# Editing a nanobody against CyaY

The target was the iron donor protein CyaY from Porticoccus.

Target sequence: MTEIGFTQLADELMLSVEDAIEGSGLDIDYESTGGVLTLTIEAENSKVIVSRQRAMSQVWLAARSGGFYLDHHDQNWRCTTTGETFEALLNRVCREQGAGEQEVFERSNG

Starting nanobody, numbered sequentially along the chain: DVQLQASGGGSVQAGGSLRLSCVASQNLLIFRRLGWYRQVPGSQRERVALINRYGTFYAGSVEGRFTISRDNAKNSIYLQMNNLKPEDSAVYYCRARSSSGYWGQGTQVTVSS

This is the structural model for those sequences.
Amino acid sequence: MTEIGFTQLADELMLSVEDAIEGSGLDIDYESTGGVLTLTIEAENSKVIVSRQRAMSQVWLAARSGGFYLDHHDQNWRCTTTGETFEALLNRVCREQGAGEQEVFERSNG
Amino acid sequence: DVQLQASGGGSVQAGGSLRLSCVASQNLLIFRRLGWYRQVPGSQRERVALINRYGTFYAGSVEGRFTISRDNAKNSIYLQMNNLKPEDSAVYYCRARSSSGYWGQGTQVTVSS
Repeated sequence: MTEIGFTQLADELMLSVEDAIEGSGLDIDYESTGGVLTLTIEAENSKVIVSRQRAMSQVWLAARSGGFYLDHHDQNWRCTTTGETFEALLNRVCREQGAGEQEVFERSNG
Repeated sequence: DVQLQASGGGSVQAGGSLRLSCVASQNLLIFRRLGWYRQVPGSQRERVALINRYGTFYAGSVEGRFTISRDNAKNSIYLQMNNLKPEDSAVYYCRARSSSGYWGQGTQVTVSS
């Protein structure tokens, strides 16, 4: 994957997170600066951080439960250690950090 | 900078209605989110209603009773509150968010049984 191709895909992923939050109506705030997207889950004032890791062509997700790297493979971003899609991982860590049972992303993986 | 002026609070008996208004000092179209929050002393502020480009969203405790709306020509956001209950008593705040978030000053709503 080229650096330009990676950056475009990672930025599209981060924009998709913003759109998903808005579409869900969840009380999650977000700020994006310099390839870092910071989510604040207002119920617990807890944070989830998503950032580009250009050197490894990976997306990093930092949550209370730990840090997770994701690779782009077969048109999906997948966690290298758990095998979860980005969407499933984000839903899980947000739920763990006070977002409740409503999901940021609609379940689309069967 | 952005200023928000909330009004319309007051006292009402249970089952009554109130309409809150919030006037922004800037065009509402610059904001990606507009909302109403409430706070009871000693508790965290909770969101009761949100309007964004996807539509409107409500807390479960107020759904079906409250309606958020906007009037872009008047730079105003509204919260119509119907069938009010004593547990709706709180200070209500409007919020508008673009790259930064802005809060209105609170307006007290008191619902007596």

Every structure and outcome here was computed, so whatever is said about binding is a prediction and not a measurement.

## Glutamate in place of Arg33

We begin in the binder's CDR1, where glutamate in place of Arg33 was predicted to be neutral. The arginine had formed salt bridges with the target's Glu22 and Asp29, packed against Tyr30 and hydrogen-bonded to the Ile28 backbone. Glutamate instead set like charges side by side at Glu22. The binder's Arg97 gained a hydrogen bond to the target's Tyr30 backbone, which may have compensated. The starting design remained the template, the best design so far.

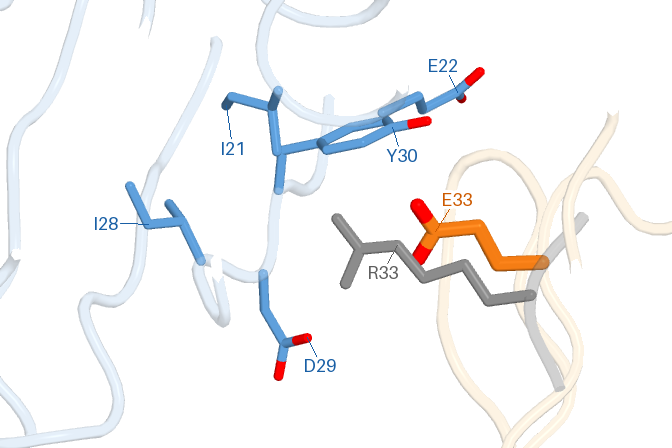
Glutamate in place of Arg33 near the target's Glu22 and Asp29, with the old side chain gray, the new one orange and target residues blue. Each close-up shows one of several predicted models, with close polar atoms joined by dashes; the text counts only contacts that most of the models share.

## Tyrosine in place of Asn52

With tyrosine in place of Asn52, in CDR2, the mutant ranked far worse. The small amide had nestled against the target's Glu22, hydrogen-bonding to both its side chain and its backbone. The mutant could not be placed reliably, perhaps because a ring was too bulky for so close an approach.

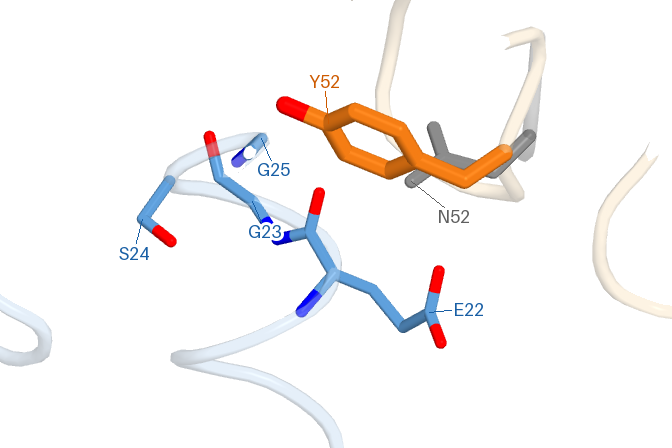
Tyrosine in place of Asn52, overlaid on the earlier pose beside target residues Glu22 to Gly25.

## Glycine in place of Arg33, alanine in place of Leu50

Glycine in place of Arg33, together with alanine in place of Leu50 in CDR2, was predicted to impair binding. These edits removed the arginine's charged group and shortened a leucine that had rested on the target's Gly25. No dependable pose emerged, and we cannot tell which loss mattered.

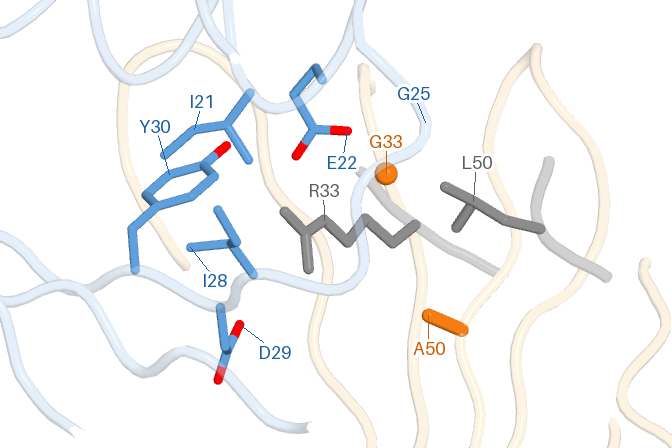
Glycine in place of Arg33 and alanine in place of Leu50, with the target's Glu22, Gly25 and Asp29.

## Lysine in place of Arg97

Over in CDR3, lysine in place of Arg97 improved the modelled interface. Lysine kept the packing and salt bridge with the target's Asp29 and added a hydrogen bond to the Tyr30 backbone, although the binder's Arg33 lost its own bridge to Asp29. The compact ammonium group may have suited the edge of this strand better. This mutant became the template.

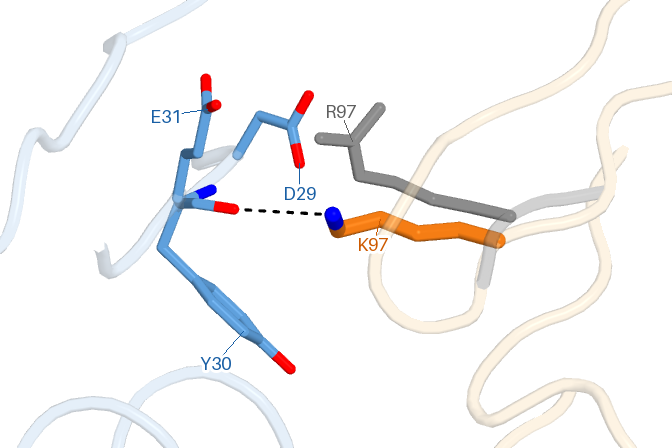
Lysine in place of Arg97, beside the target's Asp29, Tyr30 and Glu31.

## Tryptophan in place of Arg95

Tryptophan in place of Arg95, also in CDR3, left the ranking about the same. The salt bridge to the target's Asp29 disappeared, and the ring found no lasting contact. However, the binder's Arg33 regained its bridge to Asp29, possibly covering the loss. The template stayed.

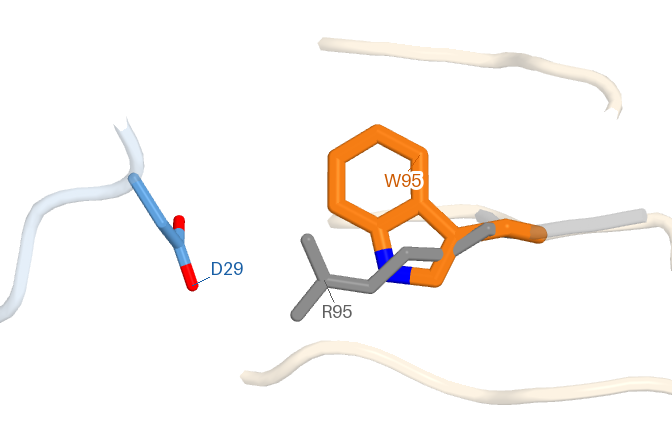
Tryptophan in place of Arg95, with the target's Asp29.

## Histidine in place of Arg33

The modelled interface deteriorated sharply with histidine in place of Arg33. In the template, arginine reached the target's Glu22 and the Ile28 backbone, whereas the mutant's position was uncertain. Since glutamate had been tolerated, lost positive charge seems a poor explanation. The stiff ring may simply have fitted badly.

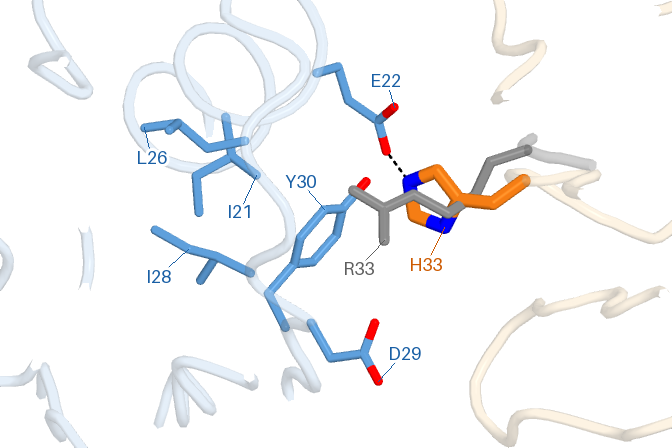
Histidine in place of Arg33, near the target's Glu22 and Ile28.

## Tyrosine in place of Arg32

Next door in CDR1, tyrosine in place of Arg32 made little difference to the ranking. Arginine had formed salt bridges with the target's Glu18 and Asp19 and touched Tyr30, while tyrosine lay against Glu22 and Tyr30. Ring packing, along with salt bridges gained by the binder's Arg33 and Arg47, may have balanced the losses. The edit was not kept.

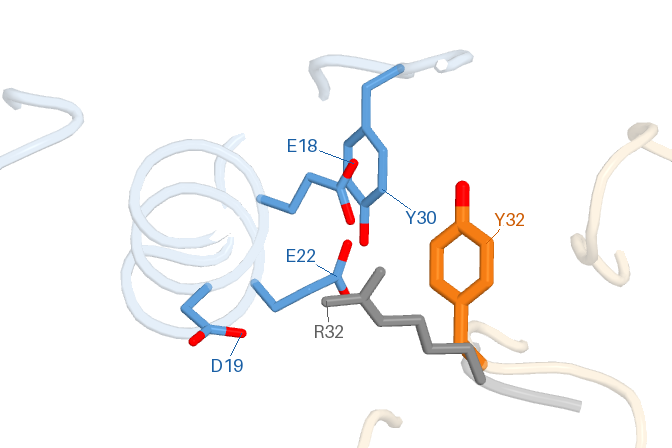
Tyrosine in place of Arg32, among the target's Glu18, Asp19, Glu22 and Tyr30.

## Asparagine in place of both Tyr54 and Phe57

A mutant with asparagine in place of both Tyr54 and Phe57 ranked much lower. These CDR2 rings had covered the target from Glu22 to Gly25, where a helix ends and glycines leave the backbone exposed. Small polar amides probably covered that surface poorly, and no convincing complex formed in the model. The effects of the two edits could not be separated.

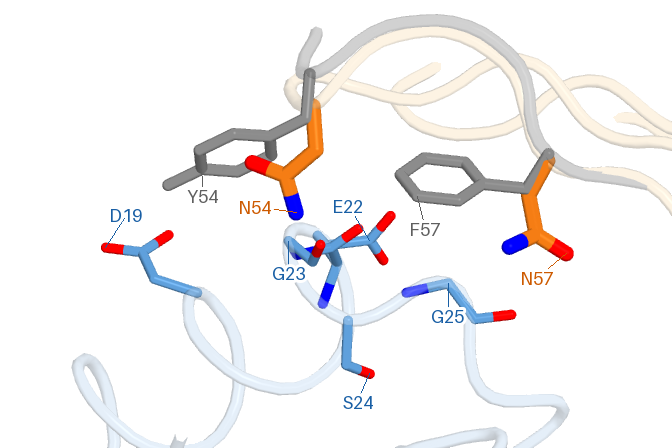
Asparagine in place of Tyr54 and Phe57, superimposed on the earlier pose near the target's Asp19 and Glu22 to Gly25.

## Glutamine in place of Arg33, lysine in place of Arg53

Glutamine in place of Arg33, combined with lysine in place of Arg53 in CDR2, was predicted to be beneficial. Glutamine packed against the target's Glu22, giving up arginine's salt bridge and backbone hydrogen bond. Lysine preserved the bridge to the target's Asp19, while the binder's Lys97 let go of Asp29. These contacts did not explain the gain, and neither edit can take the credit alone. Both entered the template.

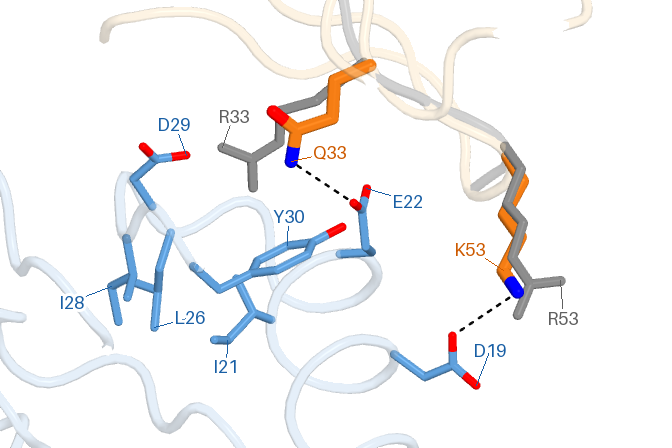
Glutamine in place of Arg33 and lysine in place of Arg53, with the target's Asp19, Glu22 and Ile28.

## Isoleucine in place of Arg32, histidine in place of Asn52

Isoleucine in place of Arg32 with histidine in place of Asn52 was predicted to be strongly deleterious. The template's arginine had paired with the target's Glu18, and its asparagine had held the Glu22 backbone. The mutant had no trustworthy pose. A ring at binder position 52 was again a suspect, though isoleucine could have contributed.

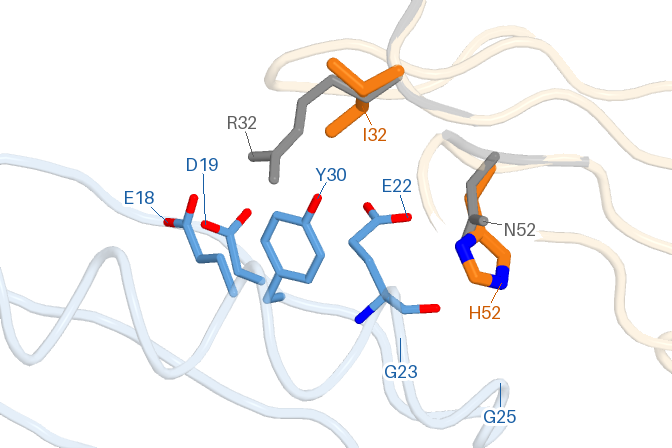
Isoleucine in place of Arg32 and histidine in place of Asn52, laid over the earlier pose near the target's Glu18, Glu22 and Tyr30.

## Serine in place of Gly101

Serine in place of Gly101, in CDR3, ranked level with the template and was not adopted. Neither residue touched the target consistently. A salt bridge appeared between the binder's Arg45 and the target's Glu42, without evident benefit.

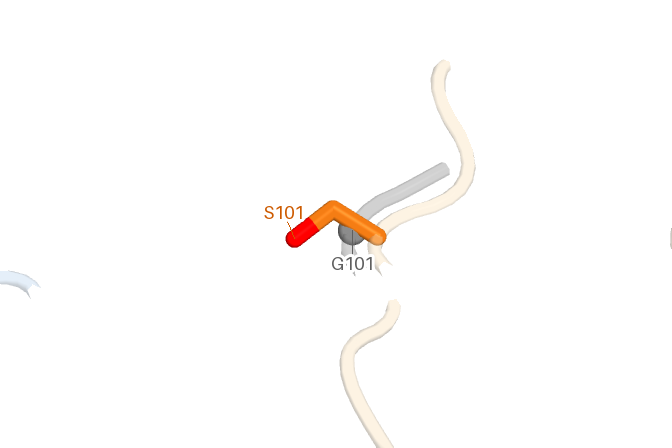
Serine in place of Gly101, with no target residue near enough to draw.

## Arginine in place of Lys53, valine in place of Phe57

Arginine in place of Lys53 plus valine in place of Phe57 came out neutral in the prediction. Either basic residue bridged to the target's Asp19. Valine only grazed the target's Gly25, where phenylalanine had packed, and the framework's Arg47 gained a salt bridge with the target's Asp27. The template kept its lysine and phenylalanine.

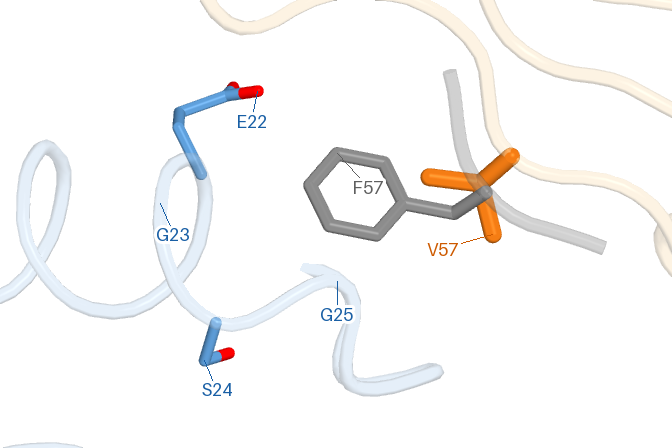
Valine in place of Phe57, beside target residues Glu22 to Gly25.

## Glycine in place of Arg95

Glycine in place of Arg95 was predicted to impair binding severely. The salt bridge to the target's Asp29 went, and the binder's Asn52 and Lys97 loosened their holds on the target's Glu22 and Tyr30, despite some new packing elsewhere. Recall that tryptophan had lost the same bridge harmlessly, albeit in an earlier template. A large side chain here may therefore have supported the surrounding loops.

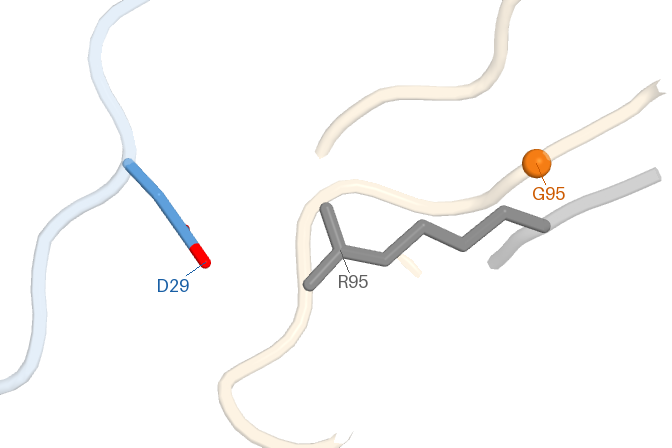
Glycine in place of Arg95, with the target's Asp29.

## Isoleucine in place of Phe57

With isoleucine in place of Phe57, the ranking hardly moved. Isoleucine rested on the target's Gly25 as the ring had, suggesting that a nonpolar side chain sufficed. The template was unchanged.

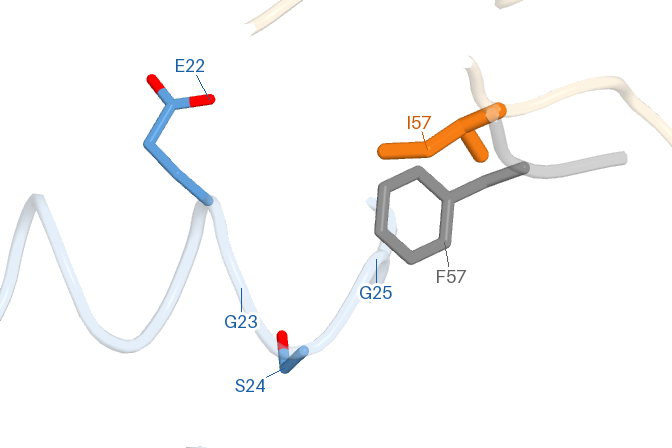
Isoleucine in place of Phe57, beside target residues Glu22 to Gly25.

## Serine in place of Tyr54, glycine in place of Phe57

Serine in place of Tyr54 and glycine in place of Phe57 together ranked far lower. Tyrosine had spread across the target's Asp19, Glu22 and Gly23, and phenylalanine over Gly25. The mutant found no settled position, presumably because so little packing surface remained.

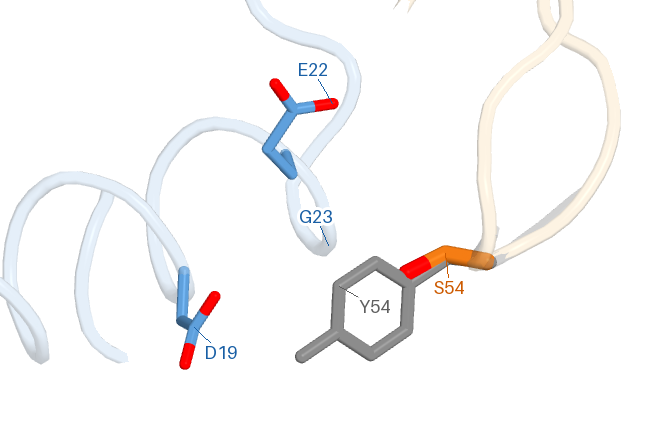
Serine in place of Tyr54, overlaid on the earlier pose near the target's Asp19, Glu22 and Gly23.

## Glutamate in place of Tyr54, tyrosine in place of Arg95

Given glutamate in place of Tyr54 and tyrosine in place of Arg95, the modelled interface deteriorated greatly. One edit swapped a ring for an acid beside the target's acidic Asp19 and Glu22, and the other removed a charged partner of its Asp29. Repulsion was plausible, but with paired edits and an unreliable pose the cause stayed open.

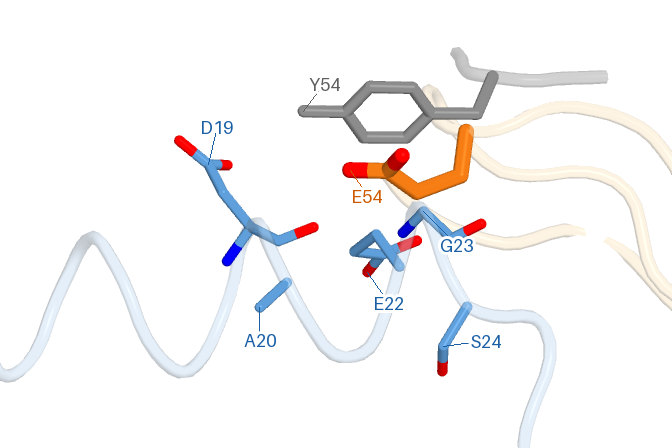
Glutamate in place of Tyr54, superimposed on the earlier pose near the target's Asp19, Glu22 and Gly23.

## Phenylalanine in place of Asn52

Phenylalanine in place of Asn52 ranked much worse. Its side chain could not replace asparagine's hydrogen bond to the target's Glu22 backbone, and the model offered no firm placement. Every ring tried here had fared badly, which pointed to a tight, polar site.

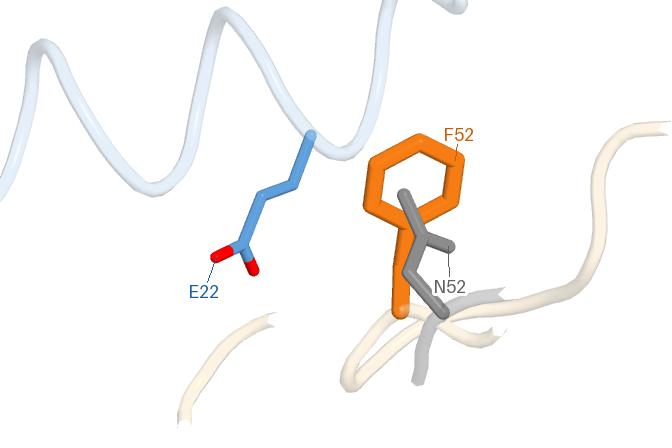
Phenylalanine in place of Asn52, with the target's Glu22.

## Asparagine in place of Tyr54

On its own, asparagine in place of Tyr54 was predicted to be highly deleterious. Without the ring lying over the target's Asp19, Glu22 and Gly23, the pose became uncertain. Losing this tyrosine could thus have been enough to account for the paired mutants that lacked it.

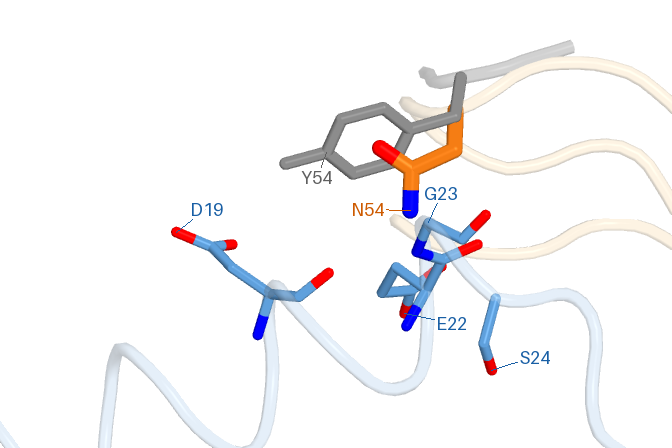
Asparagine in place of Tyr54, laid over the earlier pose beside the target's Asp19, Glu22 and Gly23.

## Serine in place of Leu29

Back in CDR1, serine in place of Leu29 ranked higher. Neither side chain made a persistent contact with the target, so the contacts offered no explanation, although a shift in loop shape was conceivable. This mutant became the template.

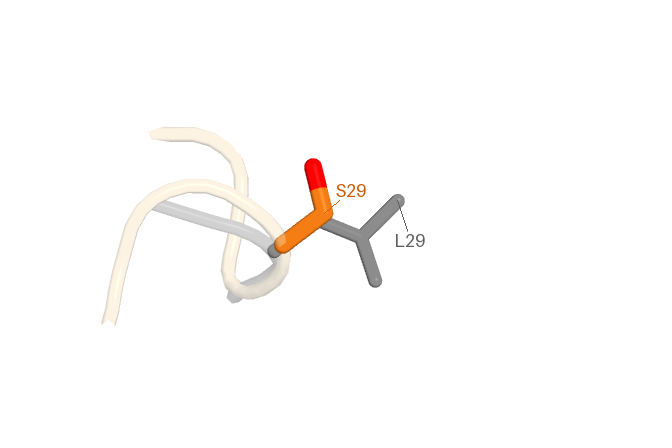
Serine in place of Leu29, with no target residue near enough to draw.

## The resulting design

The best design overall carried Ser29, Gln33, Lys53 and Lys97. It ranked far better than the start, though its interface was predicted with only moderate confidence.

Final sequence: DVQLQASGGGSVQAGGSLRLSCVASQNLSIFRQLGWYRQVPGSQRERVALINKYGTFYAGSVEGRFTISRDNAKNSIYLQMNNLKPEDSAVYYCRAKSSSGYWGQGTQVTVSS

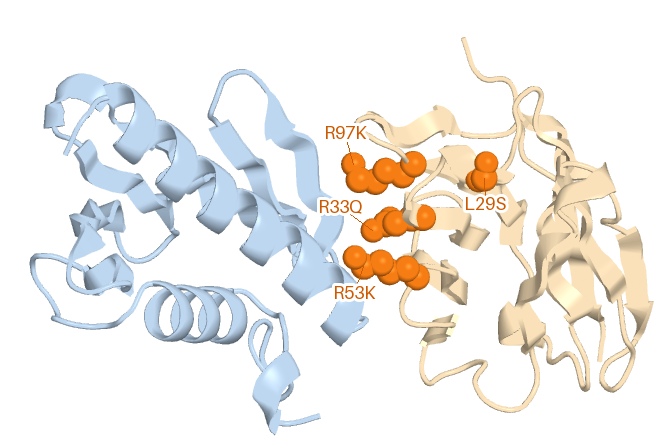
The whole final complex, with the target pale blue, the binder pale orange and the changed side chains as orange spheres.

## What CyaY wants from a binder

The predictions favored positive charges around an acidic patch. In the final model, the binder's Arg32 met the target's Glu18 and Glu22, Lys53 met Asp19, Arg95 met Asp29, and Lys97 met Glu31 and the Tyr30 backbone. The framework's Arg47, never edited, held the target's Asp27 and the neighboring backbone.

Shape appeared to matter more than any one salt bridge. Around the target's Glu22, the models favored a small hydrogen-bonding asparagine at binder position 52, the broad ring of tyrosine at 54 and a flexible side chain such as glutamine at 33. They also favored bulk at 95, lysine over arginine at 97 and serine over leucine at 29, and accepted several nonpolar residues at 57. They argued against rings at 52, histidine at 33, glycine at 95 and smaller polar replacements for Tyr54.